Scientist: The target is an AMED_5909 family protein from Actinokineospora, or possibly one domain of it: MTRRSKPTRSPESIRTLQQAHAYLEPRRPVDSAPAVERVAFFRESARIYAAVAETDRFHHHEALYWATREREHAQAAQAELDRGKGVARVARHA

The starting binder is a nanobody, numbered sequentially rather than by an antibody scheme: QVQLQESGGGLVQAGGSLRLSCAASGTIPSKNDAGWYRQAPGKQREWVAGINDIGLTYYADFVKGRFTISRDNAKNTVFLQMNSLKPEDTAVYYCNRWWYEGGRTIRPWGKGTQVTVSS

This is the structural model for those sequences.
Amino acid sequence: MTRRSKPTRSPESIRTLQQAHAYLEPRRPVDSAPAVERVAFFRESARIYAAVAETDRFHHHEALYWATREREHAQAAQAELDRGKGVARVARHA
Amino acid sequence: QVQLQESGGGLVQAGGSLRLSCAASGTIPSKNDAGWYRQAPGKQREWVAGINDIGLTYYADFVKGRFTISRDNAKNTVFLQMNSLKPEDTAVYYCNRWWYEGGRTIRPWGKGTQVTVSS
């Protein structure tokens, strides 16, 4: 049983922090998902929260917090992906 | 299941300090965020500060430099040190915690603690 239904909103319609949370939560990858998928998600979610910071002025600072949080997770997943590529390349060439 | 309880509120004169605590009952995964919010009568609840799952801290502009969020994971407790308090800081302060578990976001809220700053 899936834990959440697919969101009904498109990314272009997301203007509030609550809408961003509702859109992103069912799309959020589990920690064990492939690093490439986690990078893609966290970069996109960071962009969504950064845009929301400008359209939901009452929640401006909280939305920036989320944008920065997602950006940091994207950086961590990218680093993991780069280490995996380096390890895989060494194993094949060594 | 997880219940949050704030404490440390009270009456203080302008310029004074308070330290709020938010204790959790139950188990919270190590990867979690925490936040403090406040709500004055007749106003919407507003975000004050956050600390993410890797320990980085963030603050709303109106409290930057005066408030410090921190946490003690061993005690499952989040703190808000509030210095240089102003009458406009008067509000009920709420904590929340946030984590991802089994494909779901779990976000319990505390019941709040009153902070009153007299001029």

Where do they meet?

Colleague: Mostly along the target's helical stretch from H61 to A76, plus E25 and loop residues R28 and F58. The binder's framework covers F58, H61 and E62, its CDR1 and CDR2 face Y65 and R69, and CDR3 reaches W66, E25 and R28. All structures and binding effects here are predictions from computed interfaces, not measurements.

Scientist: Each round modifies the best binder so far, the baseline. What about Y to T at position 58 with G to E at 102?

Colleague: The pair ranks far lower. In CDR2, Y58 rests against target Y65, while G102 in CDR3 has no steady partner. The variant has no reliable pose, and neither substitution can be singled out.

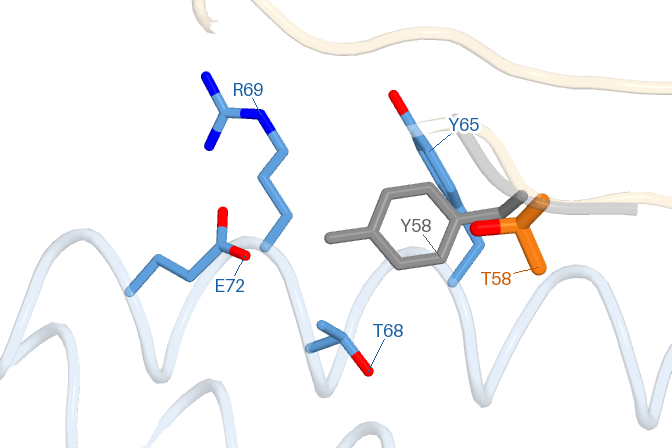
Y to T at 58 near target Y65, T68, R69 and E72, with the old side chain gray, the new one orange and target residues blue. The close-ups each come from a single predicted structure, whose polar contacts are dashed; only those that persist from model to model count as bonds in the text.

Scientist: And Y to F at position 100, in CDR3?

Colleague: Predicted affinity is essentially unchanged, so the baseline stays. Phenylalanine gives up a hydrogen bond to target R28's backbone, but still lies against R28 and also meets W66. The hydroxyl seems dispensable.

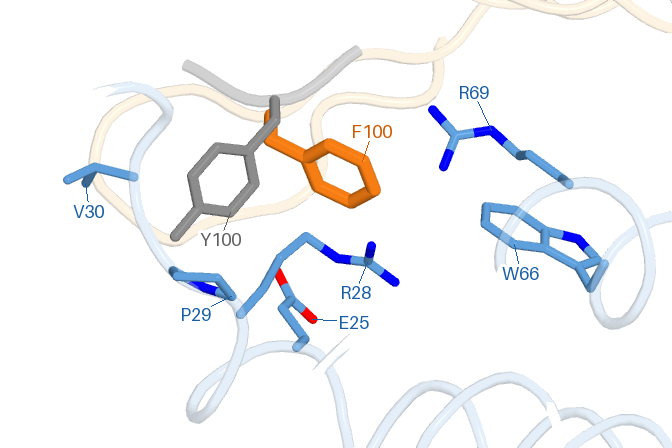
Y to F at 100, with target R28, W66 and R69.

Scientist: What does Y to W at position 58 do alone?

Colleague: Predicted affinity falls sharply. Tyrosine sits against target Y65, whereas the tryptophan variant cannot be placed with confidence. The larger ring may not fit.

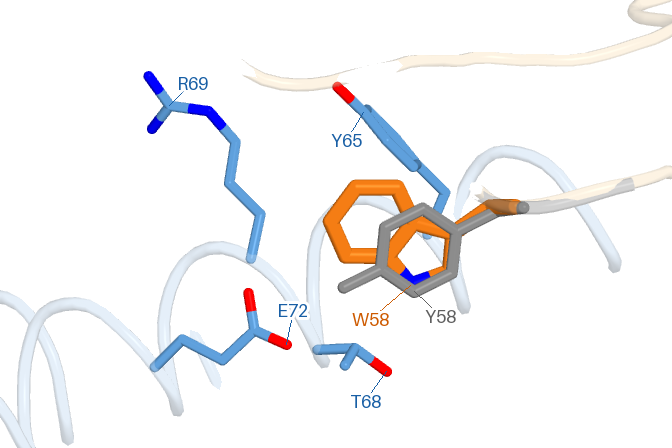
Y to W at 58, overlaid on the earlier pose beside target Y65, T68, R69 and E72.

Scientist: How about D to N at position 33, in CDR1?

Colleague: The modelled interface deteriorates badly, leaving no dependable pose. D33 hydrogen-bonds to target Y65 and forms a salt bridge with R69. Asparagine is similar in size but neutral, so the charge probably matters.

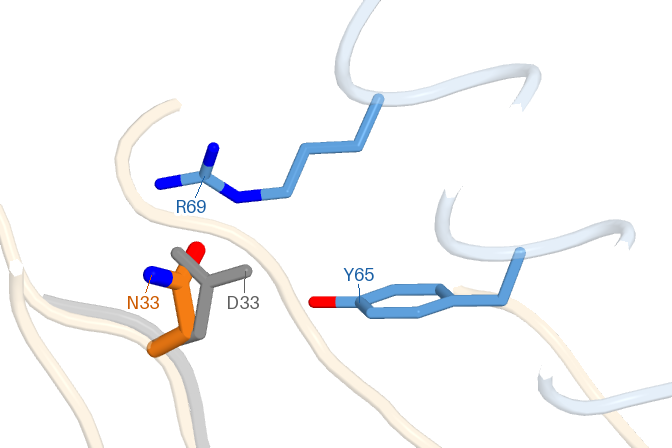
D to N at 33, overlaid on the earlier pose with target Y65 and R69.

Scientist: Take N to L at position 52 with G to Y at 103.

Colleague: That ranks much lower. N52 in CDR2 leans on target Y65, and G103 in CDR3 only grazes R3. With no trustworthy pose for the variant, contacts cannot show which substitution is responsible.

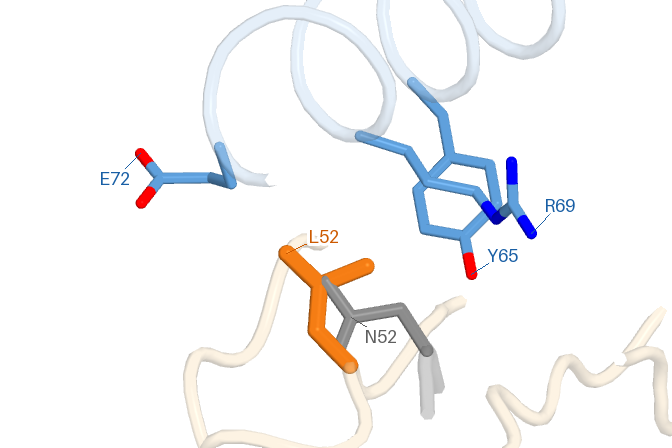
N to L at 52, with target Y65, R69 and E72.

Scientist: And N to F at position 52 with I to N at 54?

Colleague: Predicted affinity falls steeply, and the pose is again uncertain. I54 hardly reaches target E72 to begin with. A ring at 52 might crowd target Y65, but that effect is not isolated.

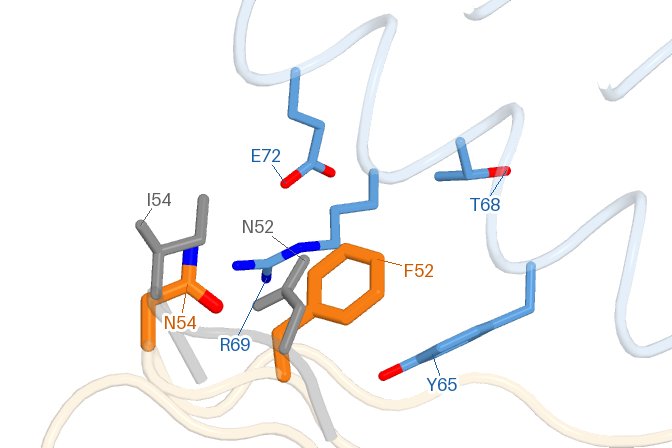
N to F at 52 and I to N at 54, near target Y65, R69 and E72.

Scientist: What about I to R at position 54?

Colleague: The modelled interface improves, making this the baseline. Arginine turns a glancing contact with target E72 into a salt bridge, which plausibly outweighs sitting near the positive R69. The pose also shifts: binder Y58 meets target R69 and W98 hydrogen-bonds to target Y65, while D53 loses its bond to target H73.

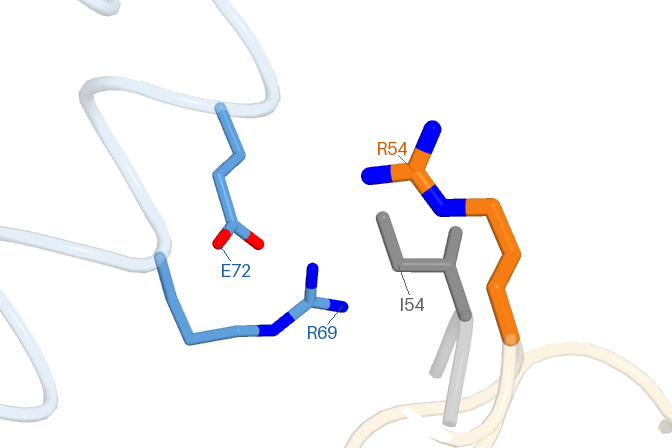
I to R at 54, with target R69 and E72.

Scientist: How does D to E at position 33 fare?

Colleague: It ranks lower. Glutamate keeps aspartate's contacts with target Y65 and R69, but binder N52 loses touch with R69 and D53 loses its salt bridge there. The extra length probably unsettles those neighbours.

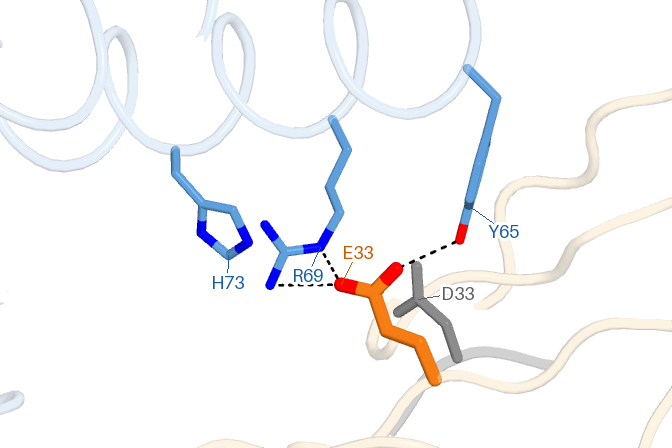
D to E at 33, with target Y65, R69 and H73.

Scientist: Consider N to I at position 52 with W to F at 98, in CDR3.

Colleague: Predicted affinity falls. Isoleucine still touches target R69 but cannot keep N52's hydrogen bond to E72. Phenylalanine retains target W66 and gains R69, but loses Y65, hydrogen bond included. The pose moves and binder D53's salt bridge breaks. Either substitution could be responsible.

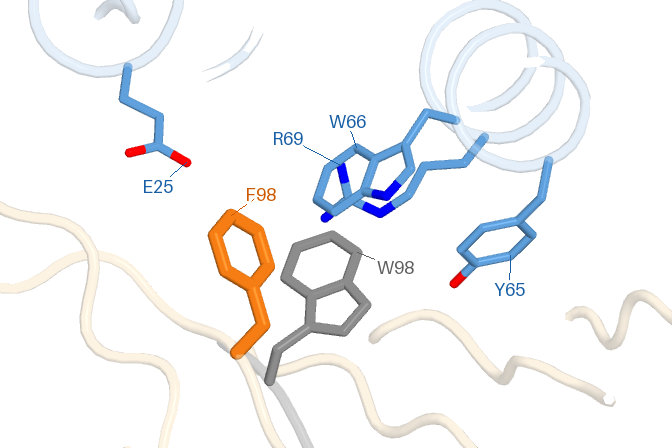
W to F at 98, with target Y65, W66 and R69.

Scientist: And Y to E at position 100 with G to N at 103?

Colleague: The modelled interface deteriorates. Glutamate replaces a hydrogen bond to target R28 with salt bridges to R28 and R69, and N103 touches target V30. However, binder N52 loses target R69 and E72, and D53 loses its bridge to R69. The new acid may compete for that arginine.

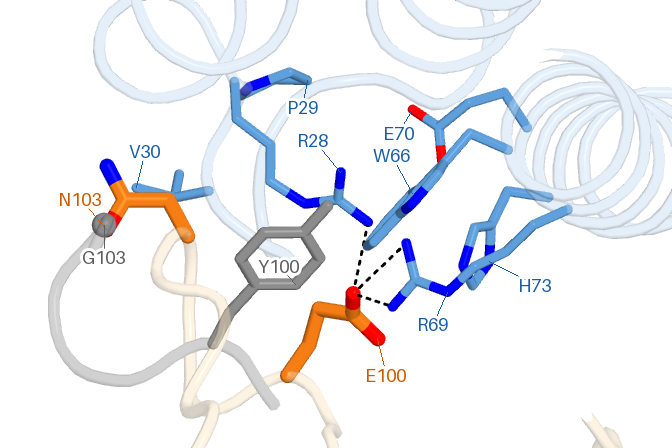
Y to E at 100 and G to N at 103, near target R28, V30 and R69.

Scientist: What happens with N to Y at position 52 and Y to K at 58?

Colleague: The design ranks far lower, with no credible pose. In the baseline both residues hydrogen-bond to target E72 and touch R69, and Y58 also covers Y65 and T68. Bulk at 52 or positive charge near R69 could be the trouble.

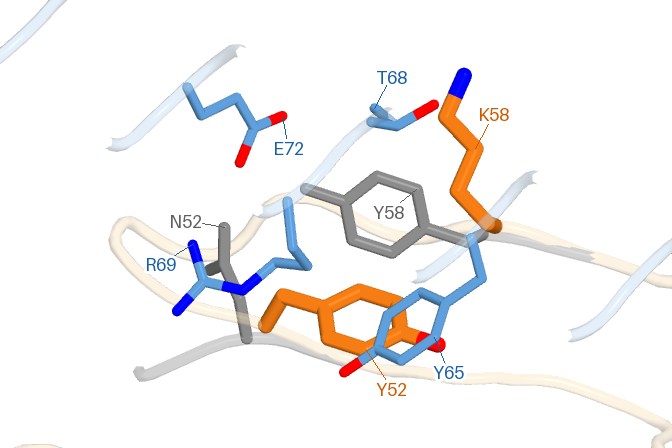
N to Y at 52 and Y to K at 58, overlaid on the earlier pose near target Y65, R69 and E72.

Scientist: How about L to K at position 56 with Y to M at 58?

Colleague: Predicted affinity rises, and both carry forward. In CDR2, lysine forms a salt bridge with target E72, which leucine only brushed. Methionine gives up target R69 and the E72 hydrogen bond, keeps Y65 and T68, and reaches L64. A flexible nonpolar chain may suit that patch, though the two share the credit.

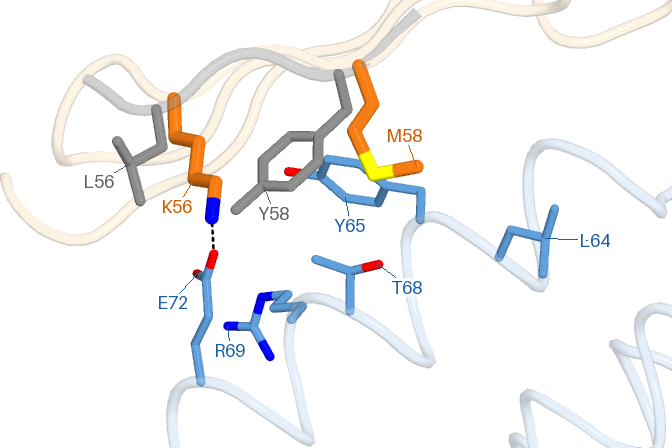
L to K at 56 and Y to M at 58, with target L64, Y65, T68 and E72.

Scientist: And G to P at position 50, in CDR2?

Colleague: It ranks far below the baseline and finds no convincing pose. Glycine just skims target Y65. Proline adds bulk and restricts the backbone, either of which might disturb the fit.

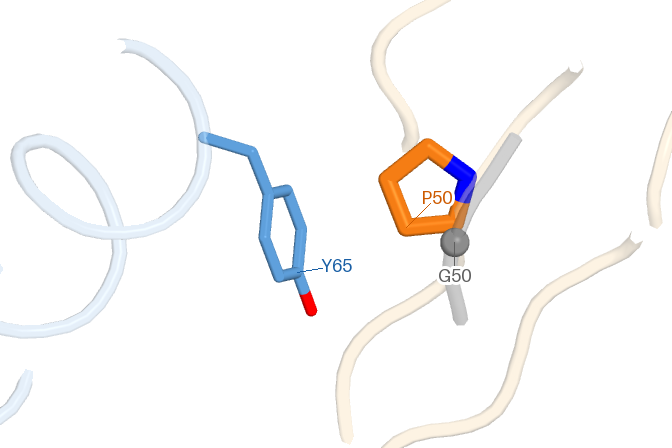
G to P at 50, beside target Y65.

Scientist: What about D to L at position 33 with G to N at 50?

Colleague: Predicted affinity falls heavily, and the binder sits differently. Leucine touches target W66 and R69, without aspartate's salt bridge or hydrogen bond to Y65. N50 leaves target Y65 and only grazes H21 and W66. Both substitutions may contribute.

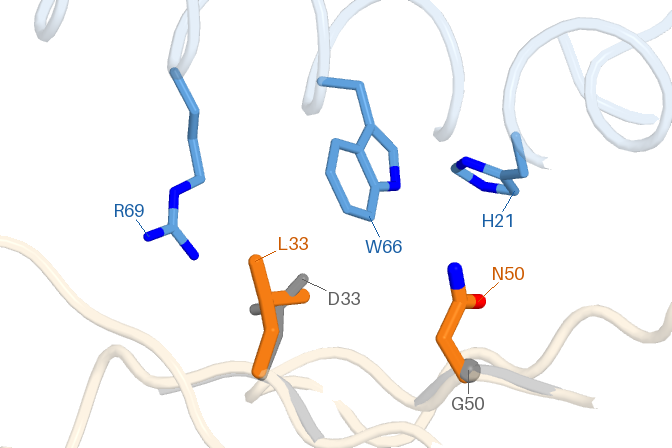
D to L at 33 and G to N at 50, with the old binder overlaid on the new pose near target H21, W66 and R69.

Scientist: What does T to L at position 105 do, in CDR3?

Colleague: It ranks higher and becomes the baseline. Threonine hydrogen-bonds to target E25. Leucine bonds to E25 through its backbone, while its side chain nestles against E25 and W66. The added nonpolar contact likely explains the gain.

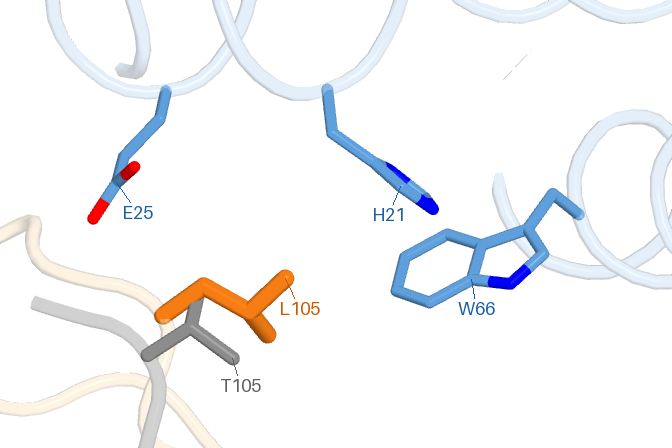
T to L at 105, with target H21, E25 and W66.

Scientist: And G to V at position 50?

Colleague: The modelled interface deteriorates severely. Valine makes fuller contact with target Y65, but binder W47 loses that residue, I51 loses its backbone hydrogen bond to it, and D33 no longer packs against target R69. Glycine apparently leaves room that Y65 needs.

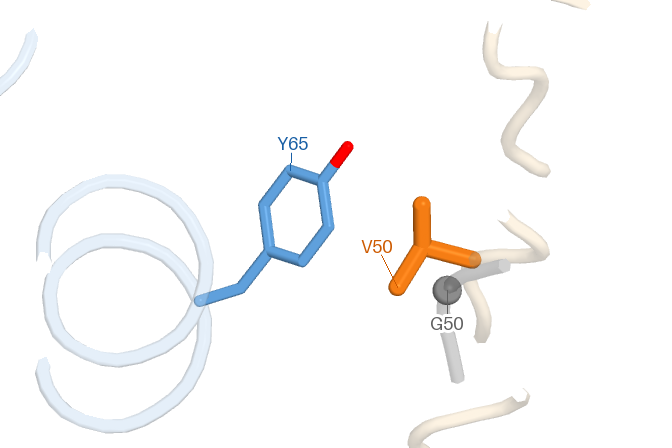
G to V at 50, beside target Y65.

Scientist: Take K to N at position 56 with Y to D at 100.

Colleague: Predicted affinity falls. Lysine has only marginal contact with target E72 in this baseline, as does asparagine. Aspartate swaps ring packing on target R28 for salt bridges to R28 and R69. Meanwhile binder A60 and D61 lose contacts with target H61, and L105 loses its backbone bond to E25. Those losses may outweigh the bridges.

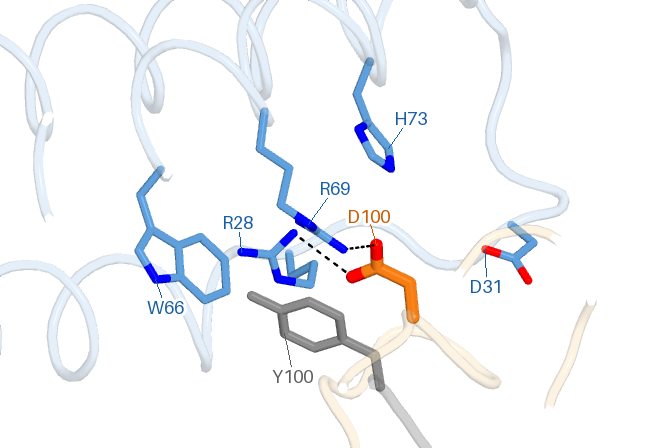
Y to D at 100, with target R28, W66 and R69.

Scientist: What about N to T at position 52 with W to F at 98?

Colleague: The modelled interface improves, and both are kept. Threonine retains the hydrogen bond to target E72 and trades a backbone bond to Y65 for packing against Y65, R69 and E72. Phenylalanine keeps target Y65 and W66 and adds R69, while binder D53 regains its bond to target H73. F98 ranked lower alongside I52, hinting that threonine's hydroxyl matters, though the baselines differ.

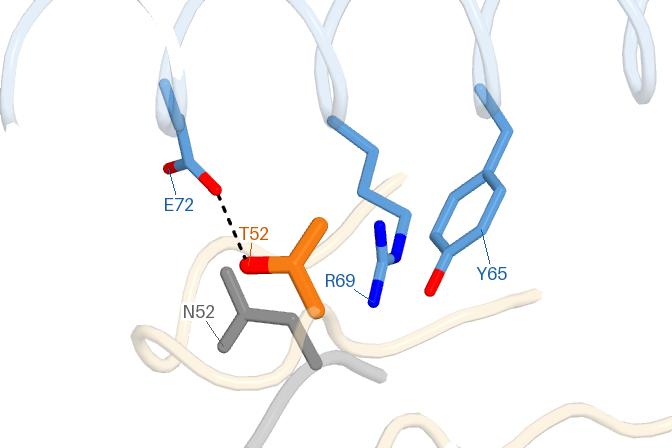
N to T at 52, with target Y65, R69 and E72.

Scientist: Which design comes out best overall?

Colleague: That one, carrying T52, R54, K56, M58, F98 and L105. It ranks far above the start, with a confidently predicted interface: QVQLQESGGGLVQAGGSLRLSCAASGTIPSKNDAGWYRQAPGKQREWVAGITDRGKTMYADFVKGRFTISRDNAKNTVFLQMNSLKPEDTAVYYCNRFWYEGGRLIRPWGKGTQVTVSS

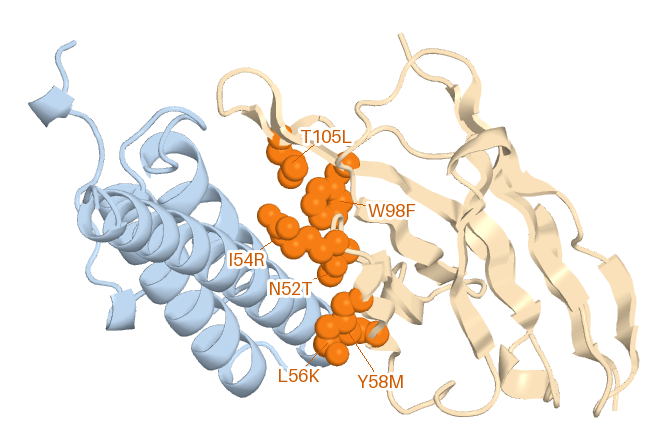
The whole final complex, with the target pale blue, the binder pale orange and side chains that differ from the start as orange spheres.

Scientist: So what does this target want from a binder?

Colleague: The predictions favor a close fit around target Y65 and R69, with aspartate at binder position 33, glycine leaving space at 50, and D53 also bridging to R69. Near target E72 they favor a small hydrogen-bonding residue at 52 and positive residues at 54 and perhaps 56, although those two end up packing against E72 without salt bridges.

Nonpolar contact is favored from L105 on target W66, along with a ring at 100 against R28. M58 and F98 suit the same pattern, though neither is tested alone. Binder Y37, Q44, E46, W47, A60 and D61 hold target F58, H61 and E62, but are never varied.

The predictions argue against neutralizing or lengthening D33, filling position 50, or putting tryptophan at 58. Larger or purely nonpolar residues at 52 and acids at 100 also look unfavorable, though that evidence comes only from paired substitutions.